# Nanobody variants against a bacterial thiamine-binding protein domain-containing protein

The target was a bacterial thiamine-binding protein domain-containing protein: MSVLLEFSMFPIDKGESISEYVSRVLSVIDGGGVSYRLTAMGTVLETETLDDALRFIREGYAKLEPDCNRVSVYAKLDIRKGKSGRMQQKVESVEKKVGKKLKTA

The starting nanobody, numbered sequentially along its chain, was: QWQLVESGGGLVQAGGSLRLSCTASGFTTRIMMMGWYRQTAGNEREWVAFIDLHLLPHYADSVKGRFTISRDNAKNTVYLQMNSLKPEDTAVYYCAAIAMSFGHAHMYWGQGTPVTVSS

Computed backbone of the complex, before any changes:
């Protein structure tokens, strides 16, 4: 099973300090042993199960809960049976069709 | 490059109304939320209201029921309708945007617009 989670999580009551809190959430993702990509629209990560994707959301919030009174979370899940490695596979497929390595912004 | 331009502040009697506006331009990433903080003399800025991409409003308890936030996506503009104003609402009101940059949310500020509510 392949679960793609595009999500962002941030406090709305911390003003300029927001980046400190976002960094805690990103550290959970970075330390979680999954494929992920930081994008202009948020963080995209791939898990093998729905429970794993939901756990990243829960653990991310756990890093904010002690200090933050108001947290916003945006999450989109794309769940597909019988697939894995979709993030890397998607990039490689586009590169083969174009015949050269794509650059990201 | 990026700008947040506020307008609509001023002096008003208690019980009166004001409408603030803020127009965003020059942002190269998605703006997740726009809204307002306010700051009184000697205090930290406090959150007032935000509205997200899906037009879902969020309010601080102190203004709920009196203030209404709305967004015009075509103009990239948010409005704060402030009704039943009290002297305690006197503050500099700052437009704020939360926008994404490479997986990070960042807060961006306008210049501030003064609101004075006299009794």
């Amino acid at each position: 099973m392949s679960v793609l989670l595009e999500f962002s999580m941030f406090p709305i009551d911390k003003g300029e300090s927001i980046s400190e809190y976002v960094s805690r959430v990103l550290s959970v993702i970075d330390g979680g042993g999954v494929s992920y990509r930081l994008t202009a629209m948020g963080t995209v990560l791939e898990t093998e199960t729905l429970d794993d994707a939901l756990r990243f959301i829960r653990e991310g919030y756990a890093k904010l809960e002690p200090d933050c009174n108001r947290v916003s979370v945006y999450a989109k899940l794309d769940i597909r049976k019988g697939k894995s490695g979709r993030m890397q596979q998607k990039v490689e497929s586009v590169e083969k069709k174009v015949g050269k390595k794509l650059k990201t912004a | 490059q990026w700008q947040l331009v506020e307008s609509g502040g001023g002096l008003v009697q208690a019980g009166g109304s004001l409408r603030l506006s803020c127009t965003a331009s020059g942002f190269t990433t998605r703006i997740m939320m726009m809204g307002w903080y306010r700051q009184t003399a000697g205090n930290e800025r406090e959150w007032v209201a935000f509205i997200d991409l899906h037009l879902l409003p969020h309010y601080a308890d102190s203004v709920k029921g009196r203030f209404t936030i709305s967004r015009d996506n075509a103009k990239n503009t948010v409005y704060l309708q402030m009704n039943s104003l009290k002297p305690e609402d006197t503050a500099v009101y700052y437009c704020a945007a939360i926008a994404m940059s490479f997986g990070h949310a960042h807060m961006y500020w306008g210049q501030g617009t003064p609101v004075t509510v006299s009794s």

All structures and changes in binding were predicted by computer, and none was measured experimentally.

## Loop contacts around target Phe10, Ile12 and Thr39

The first variant changed the nanobody's threonine 29 to valine in CDR1 and phenylalanine 50 to asparagine in CDR2. Thr29 had rested on target Ala40, and Phe50 on target Ile12. The result was a predicted loss against the starting design. The complex could not be modelled reliably, possibly because polar asparagine covered Ile12 poorly.

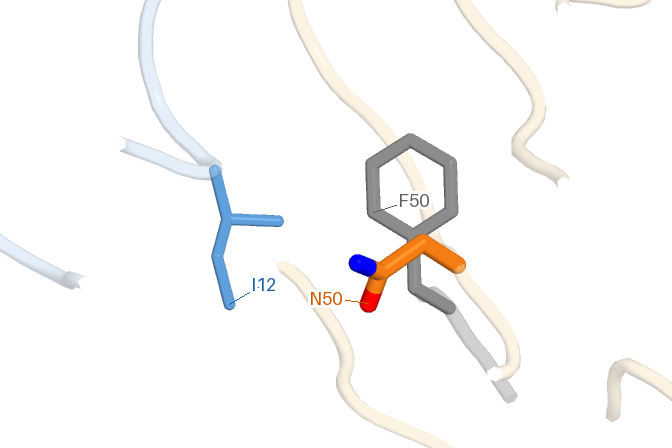
Phenylalanine 50 to asparagine beside target Ile12, with the old side chain gray, the new one orange and the target blue. Dashes in these pictures mark polar contacts in a single prediction; the description keeps to bonds found in a majority of the models.

The next variant combined aspartate 52 to phenylalanine in CDR2 with glycine 103 to tyrosine in CDR3. Asp52 had made no stable contact, whereas Gly103 had shared a backbone hydrogen bond with target Thr39. A loss was predicted, and the binding orientation became uncertain. Glycine permits close backbone approach, which a bulky ring may have prevented.

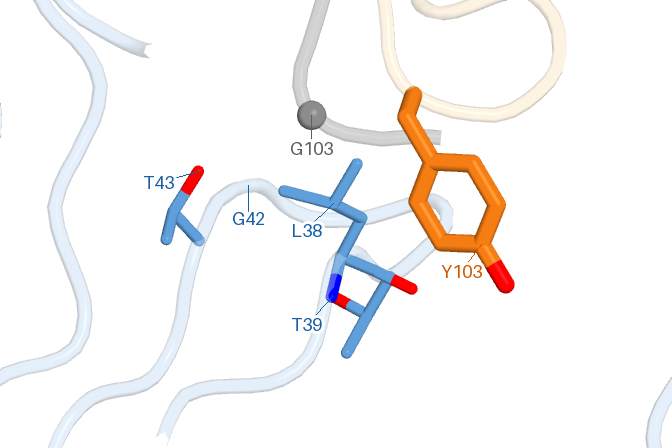
Glycine 103 to tyrosine, overlaid on the earlier design's pose, near target Leu38, Thr39, Gly42 and Thr43.

Within CDR3, alanine 105 to leucine and methionine 107 to valine replaced residues that had touched target Phe10 and Gly15, respectively. The pair gave a predicted loss. No dependable structure emerged to show whether the larger leucine, the shorter valine or both had fitted badly.

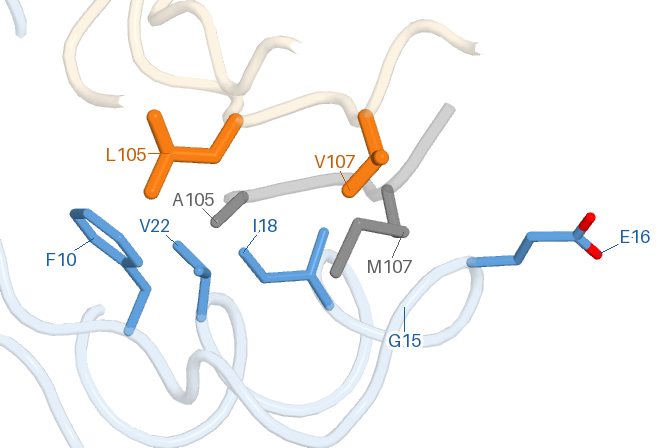
Alanine 105 to leucine and methionine 107 to valine, with target Phe10, Gly15 and Ile18.

Aspartate 52 to tyrosine was paired with serine 101 to glutamine in CDR3. Asp52 had lacked a regular partner, and Ser101 had only grazed target Thr39. This variant produced a predicted loss and could not be placed with confidence. The sparse original contacts did not explain the result.

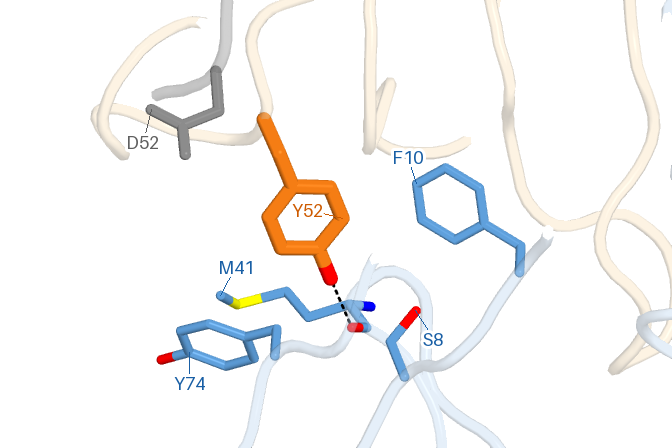
Aspartate 52 to tyrosine near target Ser8, Phe10, Met41 and Tyr74.

Methionine 33 to glutamate in CDR1 was tested with isoleucine 98 to tryptophan in CDR3. Both original residues had packed against target Phe10 and Ile12, and Ile98 had also reached target Ile18. A predicted loss followed, with no well-defined complex. Burying a charge on this hydrophobic patch could have been costly, as could fitting in a large indole.

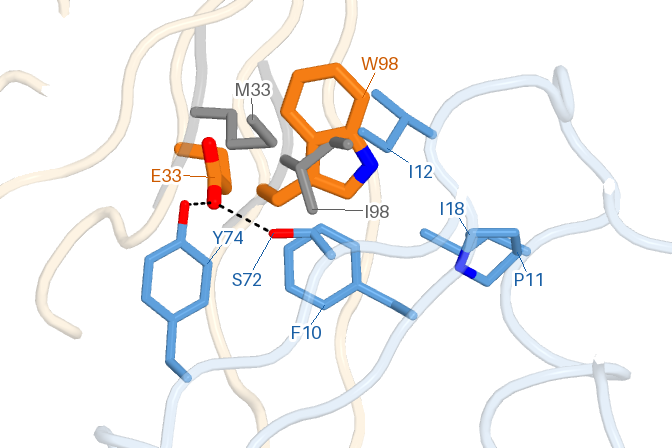
Methionine 33 to glutamate and isoleucine 98 to tryptophan, with target Phe10, Ile12, Ile18 and Tyr74.

## CDR2 beside target Arg70 and Tyr74

Histidine 58 to tryptophan in CDR2 accompanied glycine 103 to methionine. His58 had hydrogen-bonded to target Arg70, and Gly103 to the backbone of target Thr39. The outcome was a predicted loss. The nanobody's position was unresolved, and disruption of either bond could have contributed.

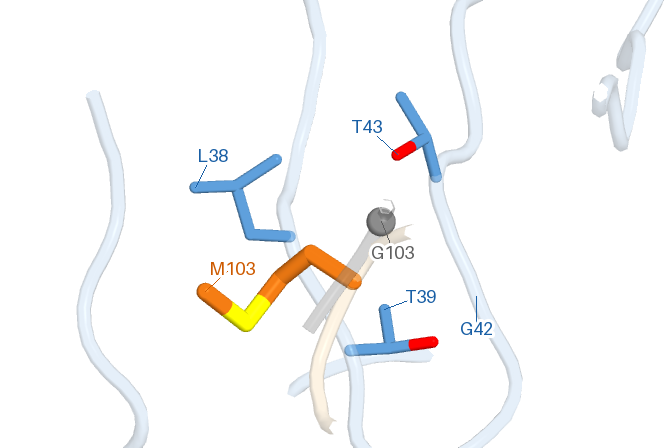
Glycine 103 to methionine among target Leu38, Thr39, Gly42 and Thr43.

Another variant changed histidine 54 to phenylalanine and histidine 58 to leucine, both in CDR2. His54 had made no lasting contact, while His58 had bonded to target Arg70. The predicted gain was large, and both mutations were carried forward. Phe54 packed against target Tyr74 and Leu58 against target Ile12, although nanobody His104 lost contact with target Val22. The added nonpolar packing probably outweighed the lost hydrogen bond, but neither mutation was tested alone.

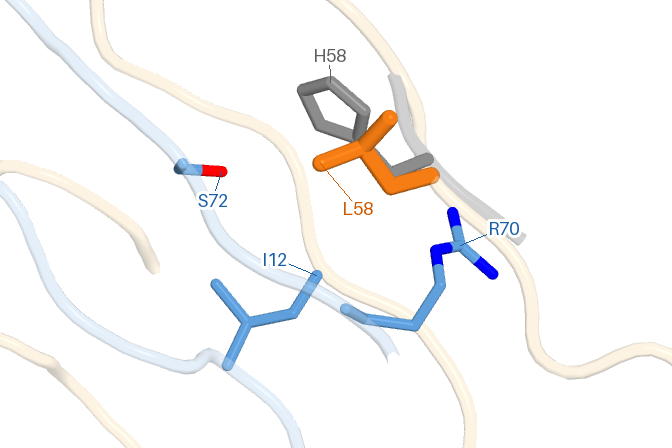
Histidine 58 to leucine beside target Ile12, Arg70 and Ser72.

Aspartate 52 to tyrosine and glycine 103 to lysine were then introduced into the best design so far. In that design, Asp52 packed against and hydrogen-bonded to target Tyr74, and Gly103 still paired with target Thr39. A large loss was predicted. No trustworthy arrangement of the two chains remained, suggesting that one or both sites had little room for a larger side chain.

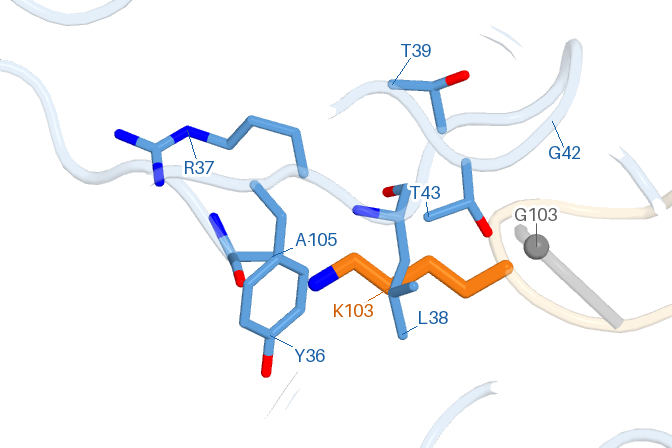
Glycine 103 to lysine, overlaid on the earlier design's pose, near target Leu38, Thr39, Gly42 and Thr43.

## CDR3 at target Thr39 and the flanking hydrophobic contacts

Arginine 30 to isoleucine in CDR1 was combined with phenylalanine 102 to leucine in CDR3. Arg30 had lain against target Met41, while Phe102 had touched target Thr39 and Ala40 and formed a backbone hydrogen bond with Thr39. The pair brought a predicted gain and was retained. Ile30 covered both Ala40 and Met41, and Leu102 kept the backbone bond. Nanobody Met32 and Met100 gained contacts on the same target loop, while Met100 left target Ser8 and nanobody Ala105 left target Phe10. Better hydrophobic enclosure of Met41 was a plausible cause.

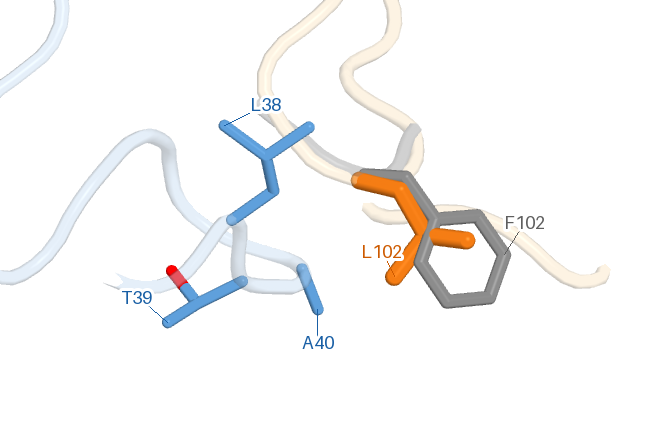
Phenylalanine 102 to leucine beside target Leu38, Thr39 and Ala40.

The following variant changed phenylalanine 50 to glycine and leucine 102 to isoleucine. Phe50 had contacted target Ile12, and Leu102 had bonded to the backbone of target Thr39. This caused a large predicted loss. Gly50 made no consistent contact, and Ile102 merely brushed target Leu38 and Thr39, without the bond. CDR1 also lost packing, despite new contacts elsewhere with target Glu16, Ile18 and Val22. Removing the ring probably exposed Ile12, and isoleucine's branching near the backbone may have disturbed the pairing.

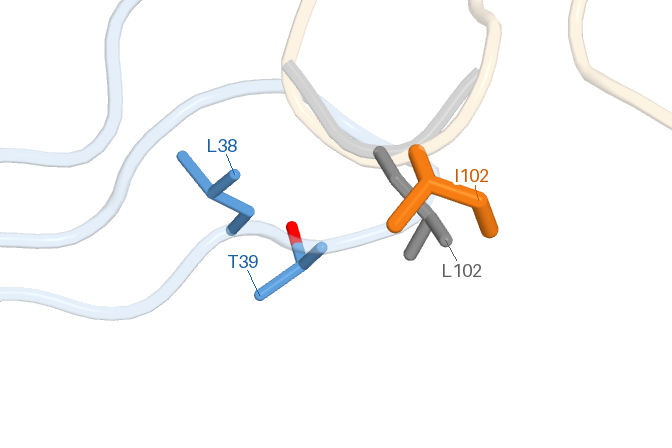
Leucine 102 to isoleucine beside target Leu38 and Thr39.

Methionine 33 to tyrosine was tested with glycine 103 to leucine. Met33 had packed against target Phe10, Ile12 and Tyr74, and Gly103 had made backbone bonds with target Thr39 and Gly42. The predicted loss was large, and the modelled complex was unreliable. Crowding at either site was plausible. Each replacement of Gly103 had coincided with a loss, though always alongside another mutation.

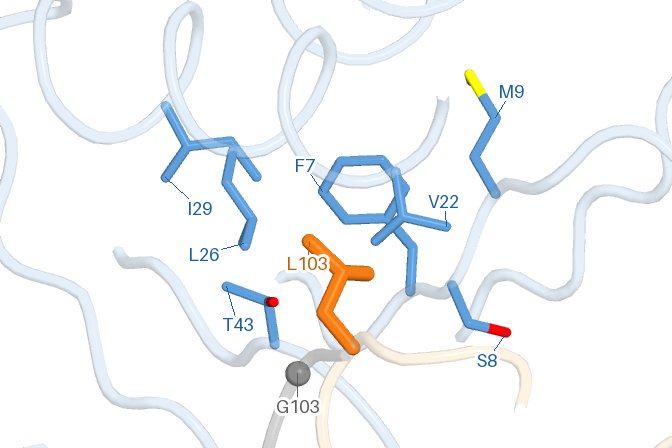
Glycine 103 to leucine, with target Met9, Val22, Leu26 and Thr43.

Leucine 58 to tyrosine and leucine 102 to histidine altered the residues contacting target Ile12 and the backbone of target Thr39, respectively. Together they yielded a predicted loss. Both contacts survived, but nanobody Met33 and Asp52 no longer packed against target Tyr74. The more rigid, polar rings may have shifted the fit across the interface.

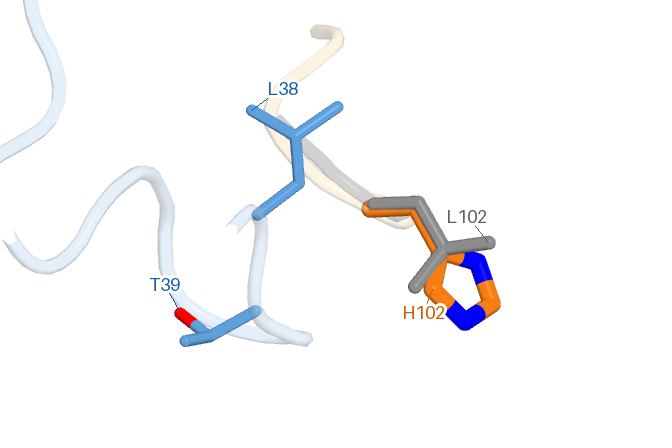
Leucine 102 to histidine beside target Leu38 and Thr39.

## Loop positions in and around the contact surface

Threonine 29 to glycine in CDR1 was paired with alanine 99 to valine in CDR3. Neither residue had a persistent target contact in the best design so far. A gain was predicted, and both mutations were kept. The new residues did not engage the target either, and nanobody Met100 lost its contact with target Ala40. The contacts therefore offered no explanation, although an effect on loop shape was possible.

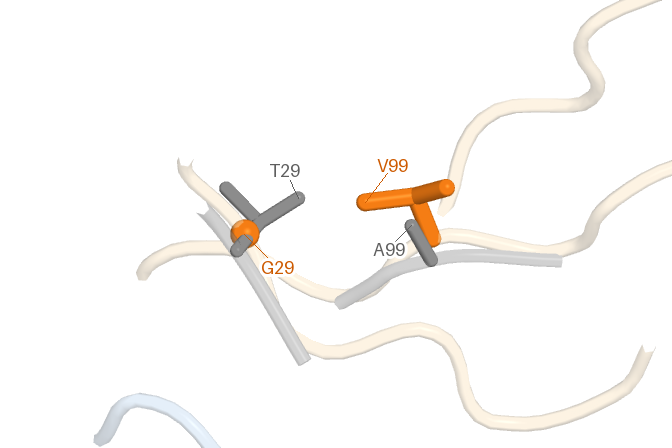
Threonine 29 to glycine and alanine 99 to valine, with no target residue close enough to be drawn.

Leucine 58 to glycine and leucine 102 to aspartate came next. Leu58 had covered target Ile12, and Leu102 had paired with target Thr39. The variant showed a large predicted loss. Gly58 only skimmed target Arg70, while Asp102 preserved the backbone bond. Nanobody Ala105 regained target Phe10, but Met33 lost target Tyr74, and framework Tyr37 lost target Asp13 and Lys14. Reduced cover of Ile12 was a likely factor, though the new charge may also have mattered.

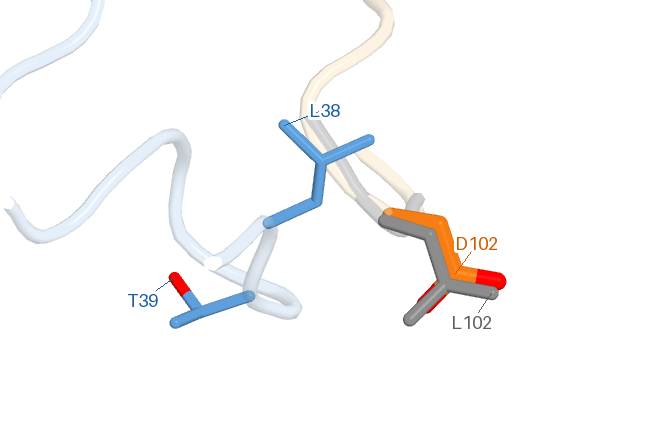
Leucine 102 to aspartate beside target Leu38 and Thr39.

Isoleucine 30 to tyrosine was combined with leucine 102 to phenylalanine. Ile30 had rested on target Ala40 and Met41, and Leu102 had bonded to target Thr39. The combination registered a predicted loss. The same contacts remained and so did not account for it, but aromatic rings may have fitted this loop less closely than aliphatic side chains.

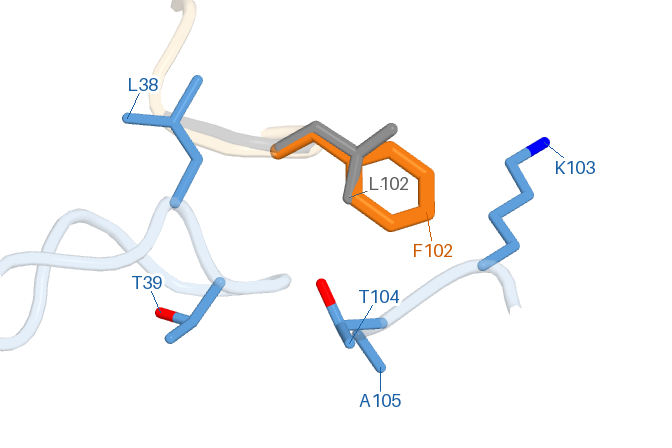
Leucine 102 to phenylalanine near target Leu38, Thr39, Lys103 and Thr104.

In CDR2, leucine 53 to tryptophan accompanied tyrosine 59 to aspartate. Leu53 had touched target Met41 and Tyr74, and Tyr59 had hydrogen-bonded through its backbone to target Arg70. The result was a predicted loss. Asp59 kept that bond, but Trp53 contacted only Met41. Nanobody Met33 lost target Ile12 and Tyr74, and Phe50 also left Ile12, suggesting that the added bulk or charge had displaced neighbouring side chains.

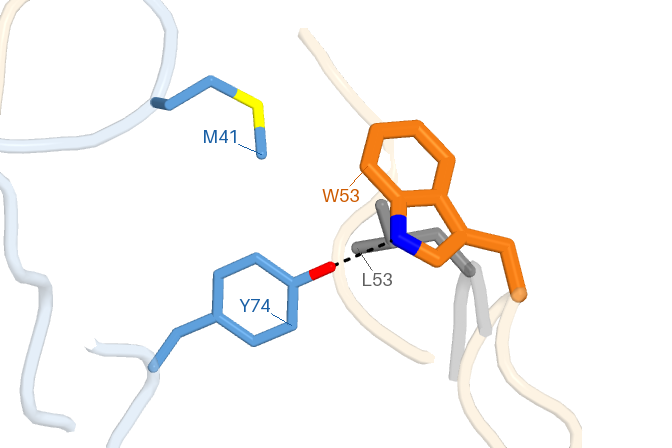
Leucine 53 to tryptophan beside target Met41 and Tyr74.

## The complete interface

The best design overall carried threonine 29 to glycine, arginine 30 to isoleucine, histidine 54 to phenylalanine, histidine 58 to leucine, alanine 99 to valine and phenylalanine 102 to leucine. It showed a large predicted gain over the start, with a confidently modelled interface.

Its sequence was: QWQLVESGGGLVQAGGSLRLSCTASGFTGIIMMMGWYRQTAGNEREWVAFIDLFLLPLYADSVKGRFTISRDNAKNTVYLQMNSLKPEDTAVYYCAAIVMSLGHAHMYWGQGTPVTVSS

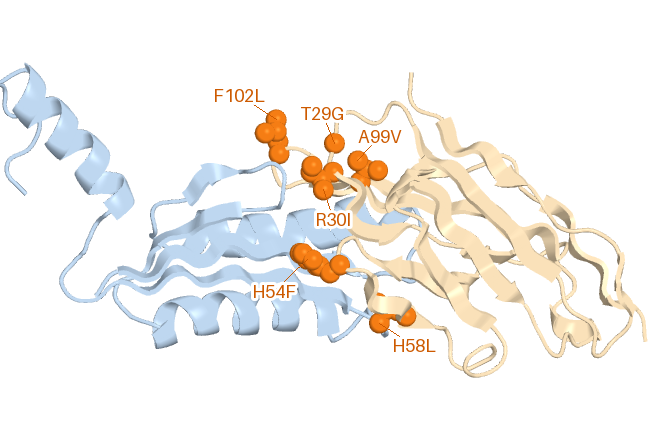
The final complex, with the target pale blue, the nanobody pale orange and side chains differing from the start as orange spheres.

The predictions favored broad hydrophobic cover of target Phe10, Ile12, Met41 and Tyr74. Nanobody Met33, Trp47, Phe50, Leu58 and Ile98 surrounded Ile12, while Met32, Met33, Ile98 and Met100 covered Phe10. Ile30 and Leu53 packed against Met41, and Leu53 and Phe54 against Tyr74. Hydrogen bonds framed these contacts, linking nanobody Tyr37 to the backbone of target Ile12, Lys14 and Gly15, Asp52 to target Tyr74, Tyr59 to target Arg70, and the Leu102–Gly103 backbone to target Thr39.

Because mutations came in pairs, individual preferences remained inferences. The favored nanobody had aliphatic side chains at 30 and 53, leucine at 58 and 102, aromatic rings at 50 and 54, and glycine at 103, with Gly29 and Val99 outside the contact surface. The predictions argued against adding bulk at 52 or 103, putting rings at 30, 53, 58 or 102, introducing charge into the hydrophobic patch, or removing the side chains that covered target Ile12.